Biochemist: The starting design is a 76-residue minibinder against a putative bacterial pre-16S rRNA nuclease. How does it sit?

Target: MRILGIDHGDKRVGLALSDPLGITAQPLATISAVEAMAKIKDVIIQYPEIALIVVGLPKNLRGEIGPQGEKVQQFMAELKTITDLKIISWDERFSTKAMERELIEAGLSREKRKSVIDKLAAAAILQNYLDSQRHAPKN

Starting binder: MSEEEFKELFKEILKERKEHFKEFFKDFDPDDEEEAEIILKIYFKLVFRNLIKDYGVDESDIKKEIKKFMKEILSN

Co-folded model of the target and the binder:
Amino acid sequence: MRILGIDHGDKRVGLALSDPLGITAQPLATISAVEAMAKIKDVIIQYPEIALIVVGLPKNLRGEIGPQGEKVQQFMAELKTITDLKIISWDERFSTKAMERELIEAGLSREKRKSVIDKLAAAAILQNYLDSQRHAPKN
Amino acid sequence: MSEEEFKELFKEILKERKEHFKEFFKDFDPDDEEEAEIILKIYFKLVFRNLIKDYGVDESDIKKEIKKFMKEILSN
């Protein structure tokens, strides 16, 4: 089975896809938010082995859902209208914070860091989920 | 999974990913080639660091395969 990872933003939506064994994530695409539902339907058709959708959920430092998290929840509700696949949210704080740290240490400008994060955030979120499942009890 | 079984799986994953990454970078602006390299380096750190640790794999073997993959994706 494959897992589809999604990083929802106001203007752009990032997509990532796992390998068939659910071990690694790869970036798949960065699409406009306006076209997101249509493009996600196309991806599900192209990869019928997708069995789960994981959506990144932004939380503040106290673990609370703010306005951006509420937008993600609305996105997930809309997503449920276009597919019967199981959809879960996943806390993105650890994956995105780790990535930003790496980019700062690499000496990238703020503008370049935003570009890289837009392209990799979905893969980072999905990979963090996959890693967590590798250590989770089965049943 | 043994270290050797992971190494073989790792090679198969890279082989599968090669065409996807080529497609992902297909319309890449030549002036953005440095960004593509950075993206691949960060991707490999984020994706494989925990996997290498979890399976006890010699990093030098994995780094060799990653370098080969990056060359194939970034050059035609």
């Amino acid at each position: 089975m494959r897992i589809l990872g999604i990083d929802h933003g106001d203007k752009r939506v990032g997509l990532a896809l796992s390998d068939p064994l659910g071990i690694t994530a790869q970036p798949l695409a960065t699409i406009s938010a306006v076209e997101a539902m249509a493009k996600i339907k196309d991806v599900i058709i192209q990869y019928p082995e997708i069995a789960l959708i994981v959506v990144g959920l932004p939380k503040n430092l106290r673990g609370e859902i703010g306005p951006q998290g509420e937008k993600v929840q609305q996105f997930m509700a809309e997503l449920k209208t276009i597919t019967d696949l199981k959809i879960i949210s996943w806390d993105e704080r650890f994956s995105t914070k780790a990535m930003e740290r790496e980019l700062i240490e690499a000496g990238l400008s703020r503008e370049k860091r935003k570009s890289v994060i837009d392209k990799l955030a979905a893969a980072a979120i999905l990979q963090n989920y996959l890693d967590s499942q590798r250590h989770a009890p089965k049943n | 999974m043994s270290e050797e079984e992971f190494k073989e799986l790792f090679k198969e994953i890279l082989k599968e990913r090669k065409e996807h990454f080529k497609e992902f970078f297909k319309d890449f602006d030549p002036d953005d080639e440095e960004e593509a390299e950075i993206i691949l380096k960060i991707y490999f750190k984020l994706v494989f660091r925990n996997l290498i640790k979890d399976y006890g794999v010699d990093e030098s073997d994995i780094k060799k395969e990653i370098k080969k993959f990056m060359k194939e994706i970034l050059s035609n």

Structural biologist: Its first helix follows the target from Asp19 to Leu28. Its second lies against the target's Met99, Leu103 and Leu120, with salt bridges to Lys112 and Lys119 near one end and Arg134 near the other. All structures and binding outcomes here are computer predictions, not measurements.

Biochemist: What happens when binder glutamate 16 goes to tryptophan and tyrosine 43 to valine?

Structural biologist: The calculation strongly disfavors this mutant, and cannot place it reliably. Glu16 pairs with target Arg2, while Tyr43 covers target Ala25 to Pro27 and hydrogen-bonds to the Ala25 backbone. Neither replacement can supply those polar links, but either could be responsible.

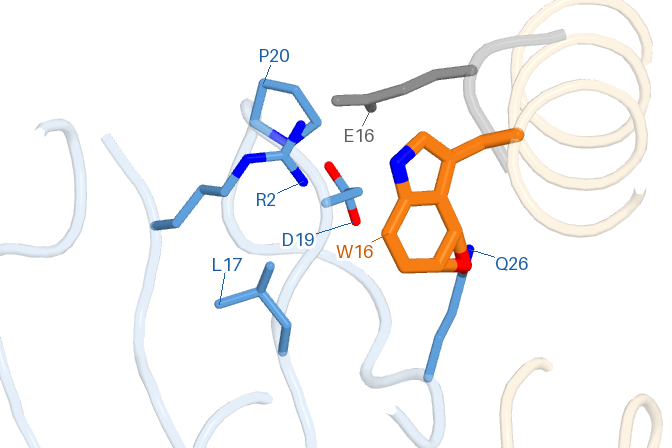
Glutamate 16 to tryptophan near target Arg2 and Asp19, with the old side chain gray, the new one orange and target residues blue. The close-ups each come from a single predicted structure, whose polar contacts are dashed; the discussion ignores those that don't recur across predictions.

Biochemist: And histidine 20 to aspartate with isoleucine 42 to valine?

Structural biologist: Predicted binding is about unchanged. Position 20 leaves target Gln26, and the shorter Val42 keeps target Leu103 but loses Met99, Glu102 and Leu120. The contacts don't explain why this costs so little.

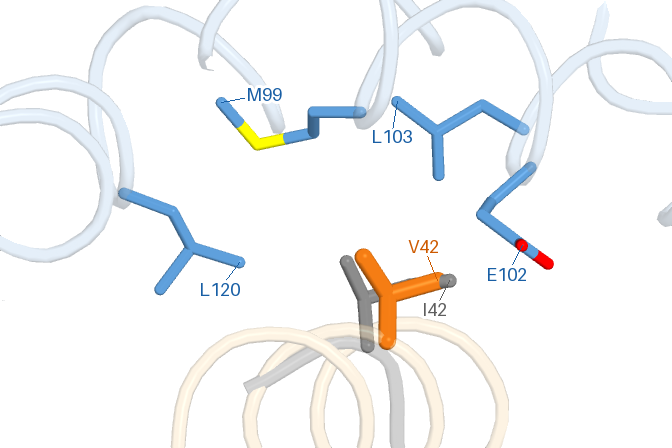
Isoleucine 42 to valine beside target Met99, Glu102, Leu103 and Leu120.

Biochemist: What about glutamate 35 to leucine with aspartate 54 to glutamate?

Structural biologist: The calculation has no real preference. Leu35 gives up salt bridges to target Lys112 and Lys119 and simply rests against Lys112. Glu54 preserves the links to target Arg134 and His135, suggesting that either acid fits there.

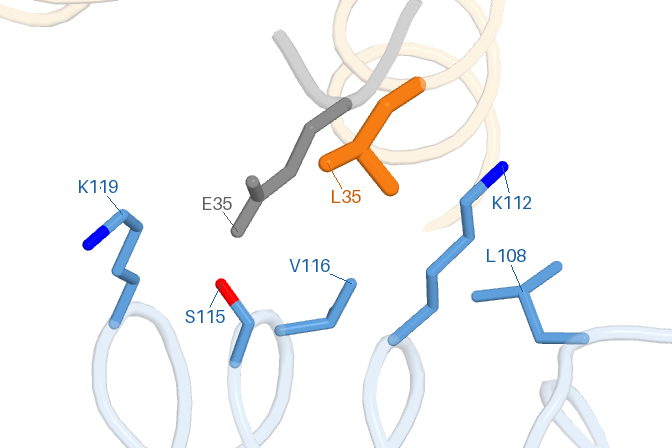
Glutamate 35 to leucine near target Lys112, Ser115 and Lys119.

Biochemist: Suppose leucine 9 and leucine 46 both go to tryptophan.

Structural biologist: The predicted effect is roughly neutral. Trp9 adds target Asp19 to its contacts with Leu21 and Ile23, and Trp46 adds target Ala124 to Met99. Both rings find room, with no net benefit.

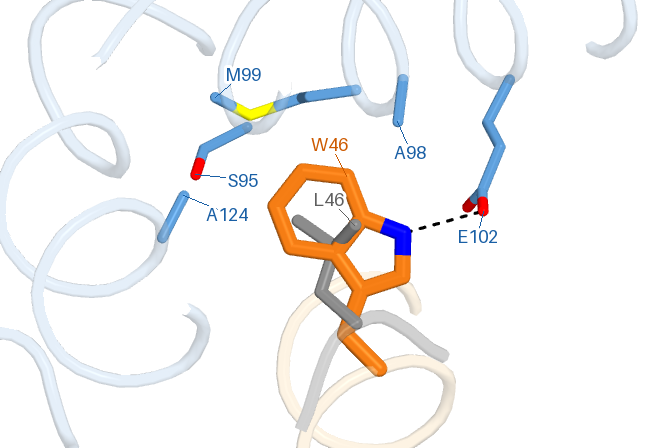
Leucine 46 to tryptophan near target Met99 and Ala124.

Biochemist: How about leucine 9 to tyrosine with proline 30 to valine?

Structural biologist: This mutant is predicted to bind more tightly and becomes the current lead. Tyr9 retains leucine's contacts with target Leu21 and Ile23 and adds hydrogen bonds to Asp19 and Thr24. A hydroxyl-bearing ring plausibly suits this partly greasy, partly polar patch. Val30 only grazes target Lys112, where proline makes no lasting contact, though its share cannot be separated. Binder His20 also gains a hydrogen bond to the target's Pro27 backbone.

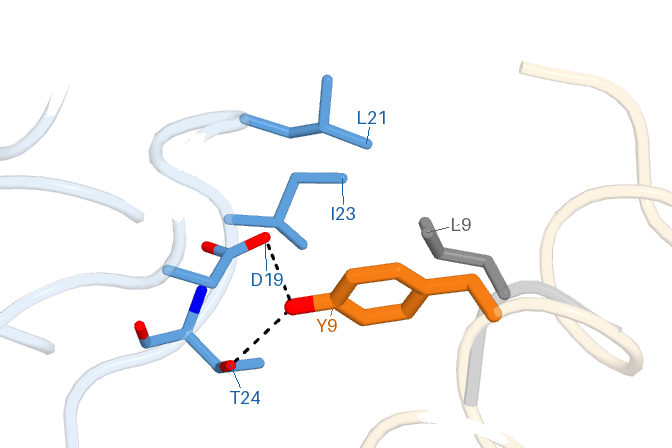
Leucine 9 to tyrosine among target Asp19, Leu21, Ile23 and Thr24.

Biochemist: On that lead, what of lysine 45 to proline with phenylalanine 48 to tyrosine?

Structural biologist: The predicted effect is strongly negative. Pro45 loses lysine's salt bridge to target Glu102 and may distort the helix. Tyr48 touches target Thr24 as phenylalanine does, but binder Tyr9 loses its hold there. Either substitution could contribute.

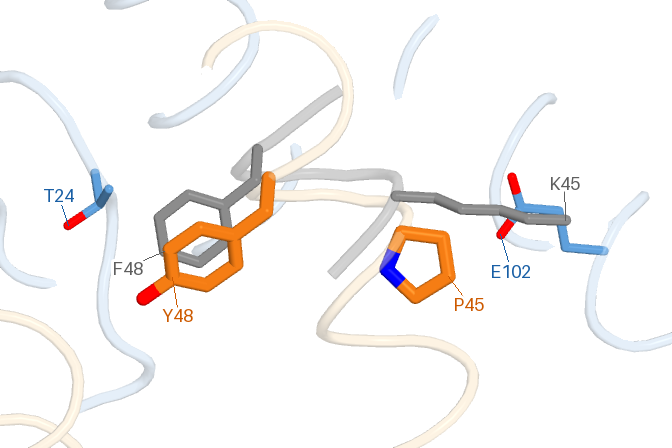
Phenylalanine 48 to tyrosine and lysine 45 to proline, with target Thr24 and Glu102.

Biochemist: And isoleucine 38 to lysine alone?

Structural biologist: It is favored by the calculation, so the current lead now carries Lys38 too. Isoleucine lies against target Ala106 and Leu108. Lysine keeps the Ala106 contact and hydrogen-bonds to its backbone, probably a good match for a carbonyl exposed at a helix end. Binder Phe28 also picks up target Leu120.

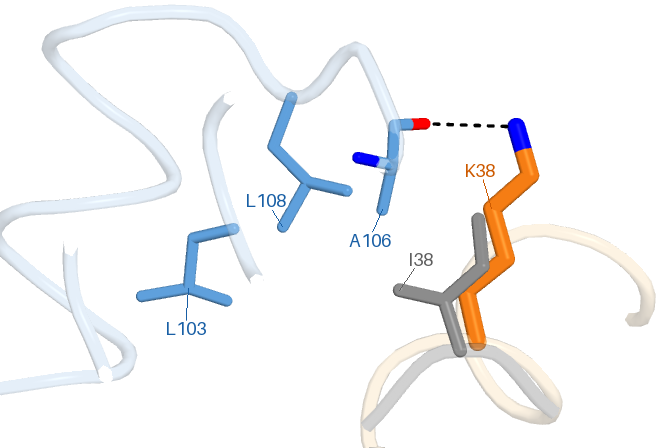
Isoleucine 38 to lysine near target Ala106 and Leu108.

Biochemist: What does leucine 46 to phenylalanine do?

Structural biologist: Weaker binding is predicted. Leucine touches only target Met99, while the ring also reaches Ser95, Ala98 and Ala124. The extra contacts don't explain the loss, and bulk alone is a doubtful cause, since the earlier mutant with Trp46 holds level.

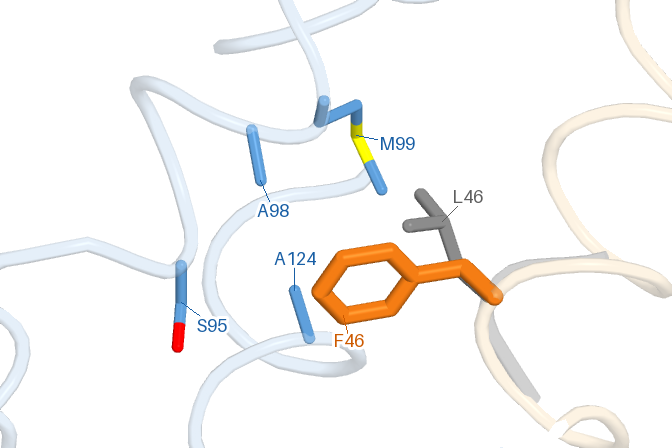
Leucine 46 to phenylalanine among target Ser95, Ala98, Met99 and Ala124.

Biochemist: How does histidine 20 to asparagine fare?

Structural biologist: The calculation disfavors it. Asparagine trades histidine's bond to the target's Pro27 backbone and its contact with Leu28 for a hydrogen bond to Gln26. Those lost contacts probably matter. The starting design lacks them, which may be why Asp20 is tolerated there.

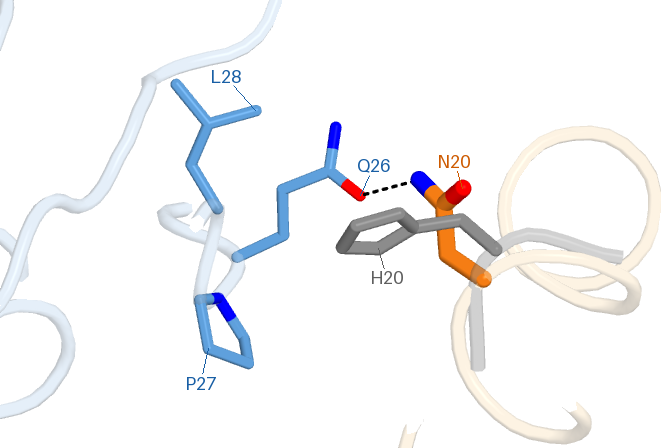
Histidine 20 to asparagine beside target Gln26, Pro27 and Leu28.

Biochemist: What about tyrosine 43 to histidine with leucine 46 to phenylalanine?

Structural biologist: This mutant is predicted to bind much more weakly. His43 stays against target Pro27 and Leu120 but lacks tyrosine's bond to the Ala25 backbone, and Phe46 spreads from target Met99 onto Ala98 and Glu102. Binder Arg17 and His20 also lose bonds to the target backbone. Phe46 is already unfavorable alone, and His43 seems to deepen the loss in this setting.

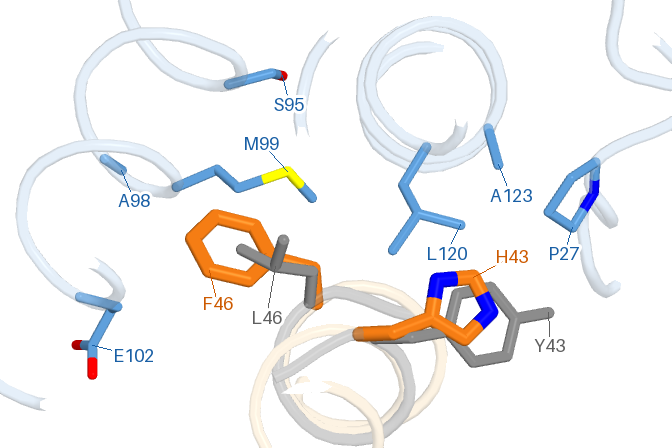
Tyrosine 43 to histidine and leucine 46 to phenylalanine, near target Pro27, Met99 and Leu120.

Biochemist: And phenylalanine 21 to methionine with tyrosine 43 to histidine?

Structural biologist: The predicted effect is positive, and both substitutions join the current lead. Met21 keeps phenylalanine's contact with target Pro27, His43 again holds Pro27 and Leu120 without the Ala25 bond, and binder Phe24 gains target Leu28 and Ala29. Two slimmer side chains may settle better together around Pro27, so the value of His43 appears to depend on its neighbors.

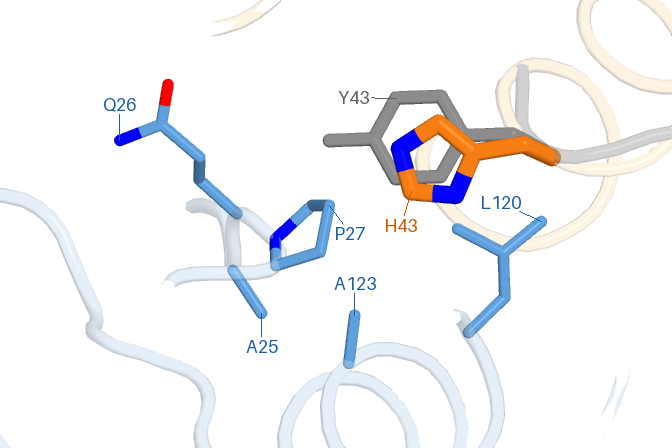
Tyrosine 43 to histidine near target Ala25, Pro27 and Leu120.

Biochemist: What comes of phenylalanine 28 to tyrosine with lysine 38 to arginine?

Structural biologist: It is heavily disfavored by the calculation. Tyr28 meets the same target residues, Val116, Lys119 and Leu120, and Arg38 keeps the bond to target Ala106, though no longer nestling against it. Burying a hydroxyl might be costly, but such small contact changes don't account for the drop.

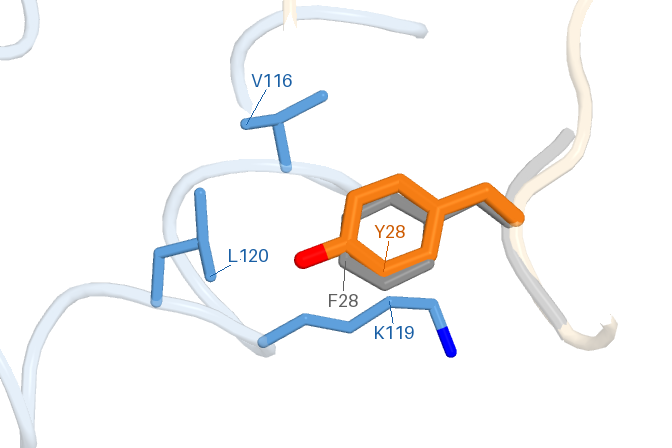
Phenylalanine 28 to tyrosine against target Val116, Lys119 and Leu120.

Biochemist: How does histidine 20 to asparagine fare on this newer lead?

Structural biologist: Again the prediction is weaker binding. Asn20 loses target Pro27 and Leu28 and merely brushes Gln26, supporting the idea that histidine's ring and backbone bond help.

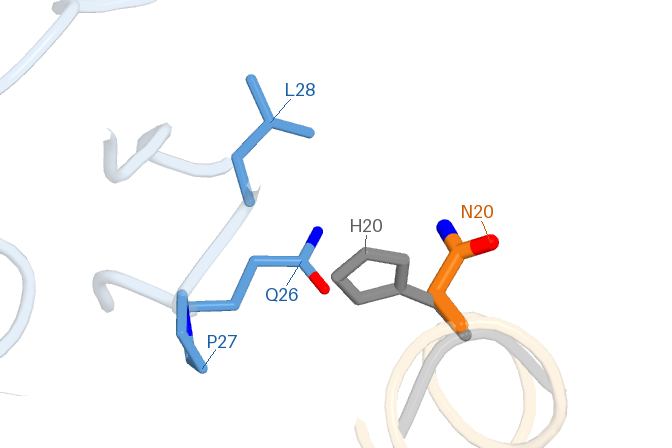
Histidine 20 to asparagine near target Gln26, Pro27 and Leu28.

Biochemist: And isoleucine 39 to leucine with leucine 46 to methionine?

Structural biologist: The predicted effect is negative. Leu39 keeps target Leu108 and Val116, while Met46 extends beyond target Met99 to Ser95 and Ala98. That resembles Phe46, hinting that reaching this way is unhelpful, though Leu39 could also contribute.

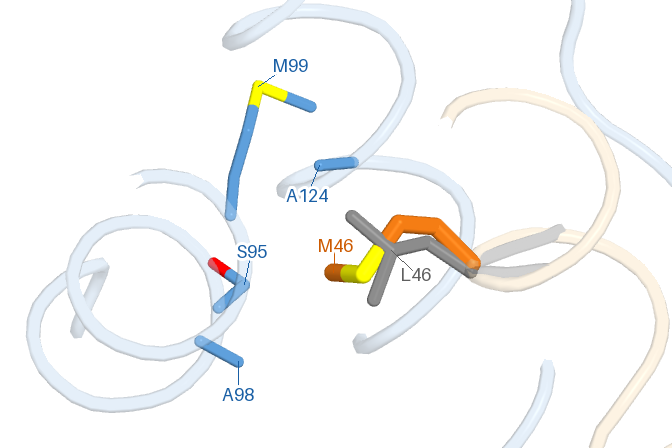
Leucine 46 to methionine near target Ser95, Ala98 and Met99.

Biochemist: What about methionine 21 to tryptophan?

Structural biologist: Predicted binding weakens sharply. Trp21 keeps target Pro27 and adds Leu120, but binder Arg17 loses its bond to the target's Thr24 backbone, and Tyr9 leaves target Leu21. The large ring probably pushes the first helix out of position.

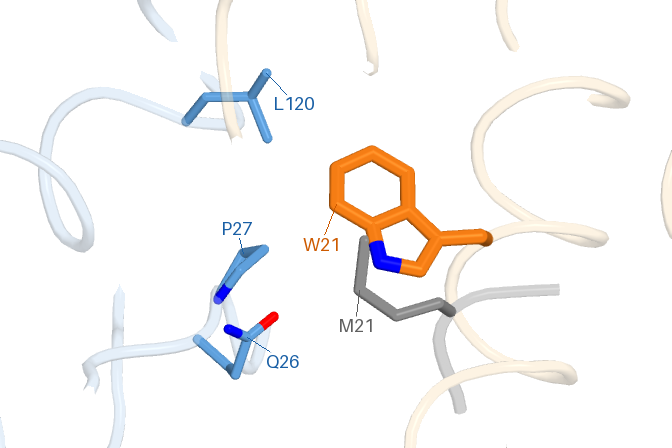
Methionine 21 to tryptophan beside target Pro27 and Leu120.

Biochemist: And isoleucine 42 to lysine with leucine 51 to phenylalanine?

Structural biologist: The calculation disfavors the pair. Lys42 gains salt bridges to target Glu102 and Glu105 but abandons Leu103. Phe51 keeps target Ile23 and swaps Arg134 for Thr24. The new charge pairs may not repay the lost nonpolar contact, though neither substitution is isolated.

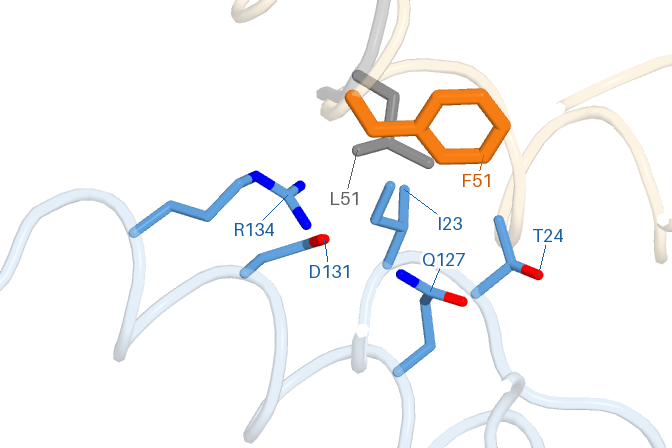
Leucine 51 to phenylalanine near target Ile23, Thr24 and Arg134.

Biochemist: Which design is best overall?

Structural biologist: The one carrying Tyr9, Met21, Val30, Lys38 and His43. It is predicted to bind far more tightly than the start, with a confidently modelled interface.

Final binder: MSEEEFKEYFKEILKERKEHMKEFFKDFDVDDEEEAEKILKIHFKLVFRNLIKDYGVDESDIKKEIKKFMKEILSN

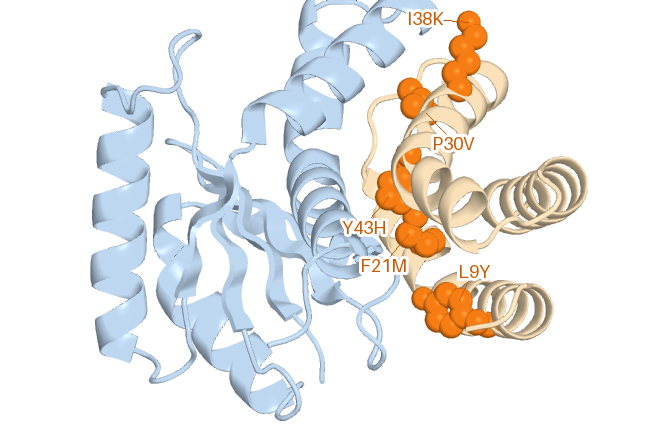
The final complex, with the target pale blue, the binder pale orange and side chains that differ from the start as orange spheres.

Biochemist: So what does this target want?

Structural biologist: The predictions favor a first helix that combines packing with hydrogen bonds: Tyr9 at target Asp19 and Thr24, Arg17 along the Thr24 and Ala25 backbone, and His20 at Pro27 and Leu28. Around target Pro27 they favor Met21 paired with His43, beside Phe24. Nonpolar binder residues at 28, 39, 42 and 46 cover target Val116, Leu120, Leu108, Leu103 and Met99. Lys38 suits the target's Ala106 backbone, Lys45 pairs with its Glu102, and either acid at 54 meets its Arg134.

They argue against tryptophan at 21, asparagine at 20 and phenylalanine at 46 and, less certainly because other substitutions accompany them, proline at 45, lysine at 42 and tyrosine at 28. Simply touching more of this target is no guarantee of tighter predicted binding.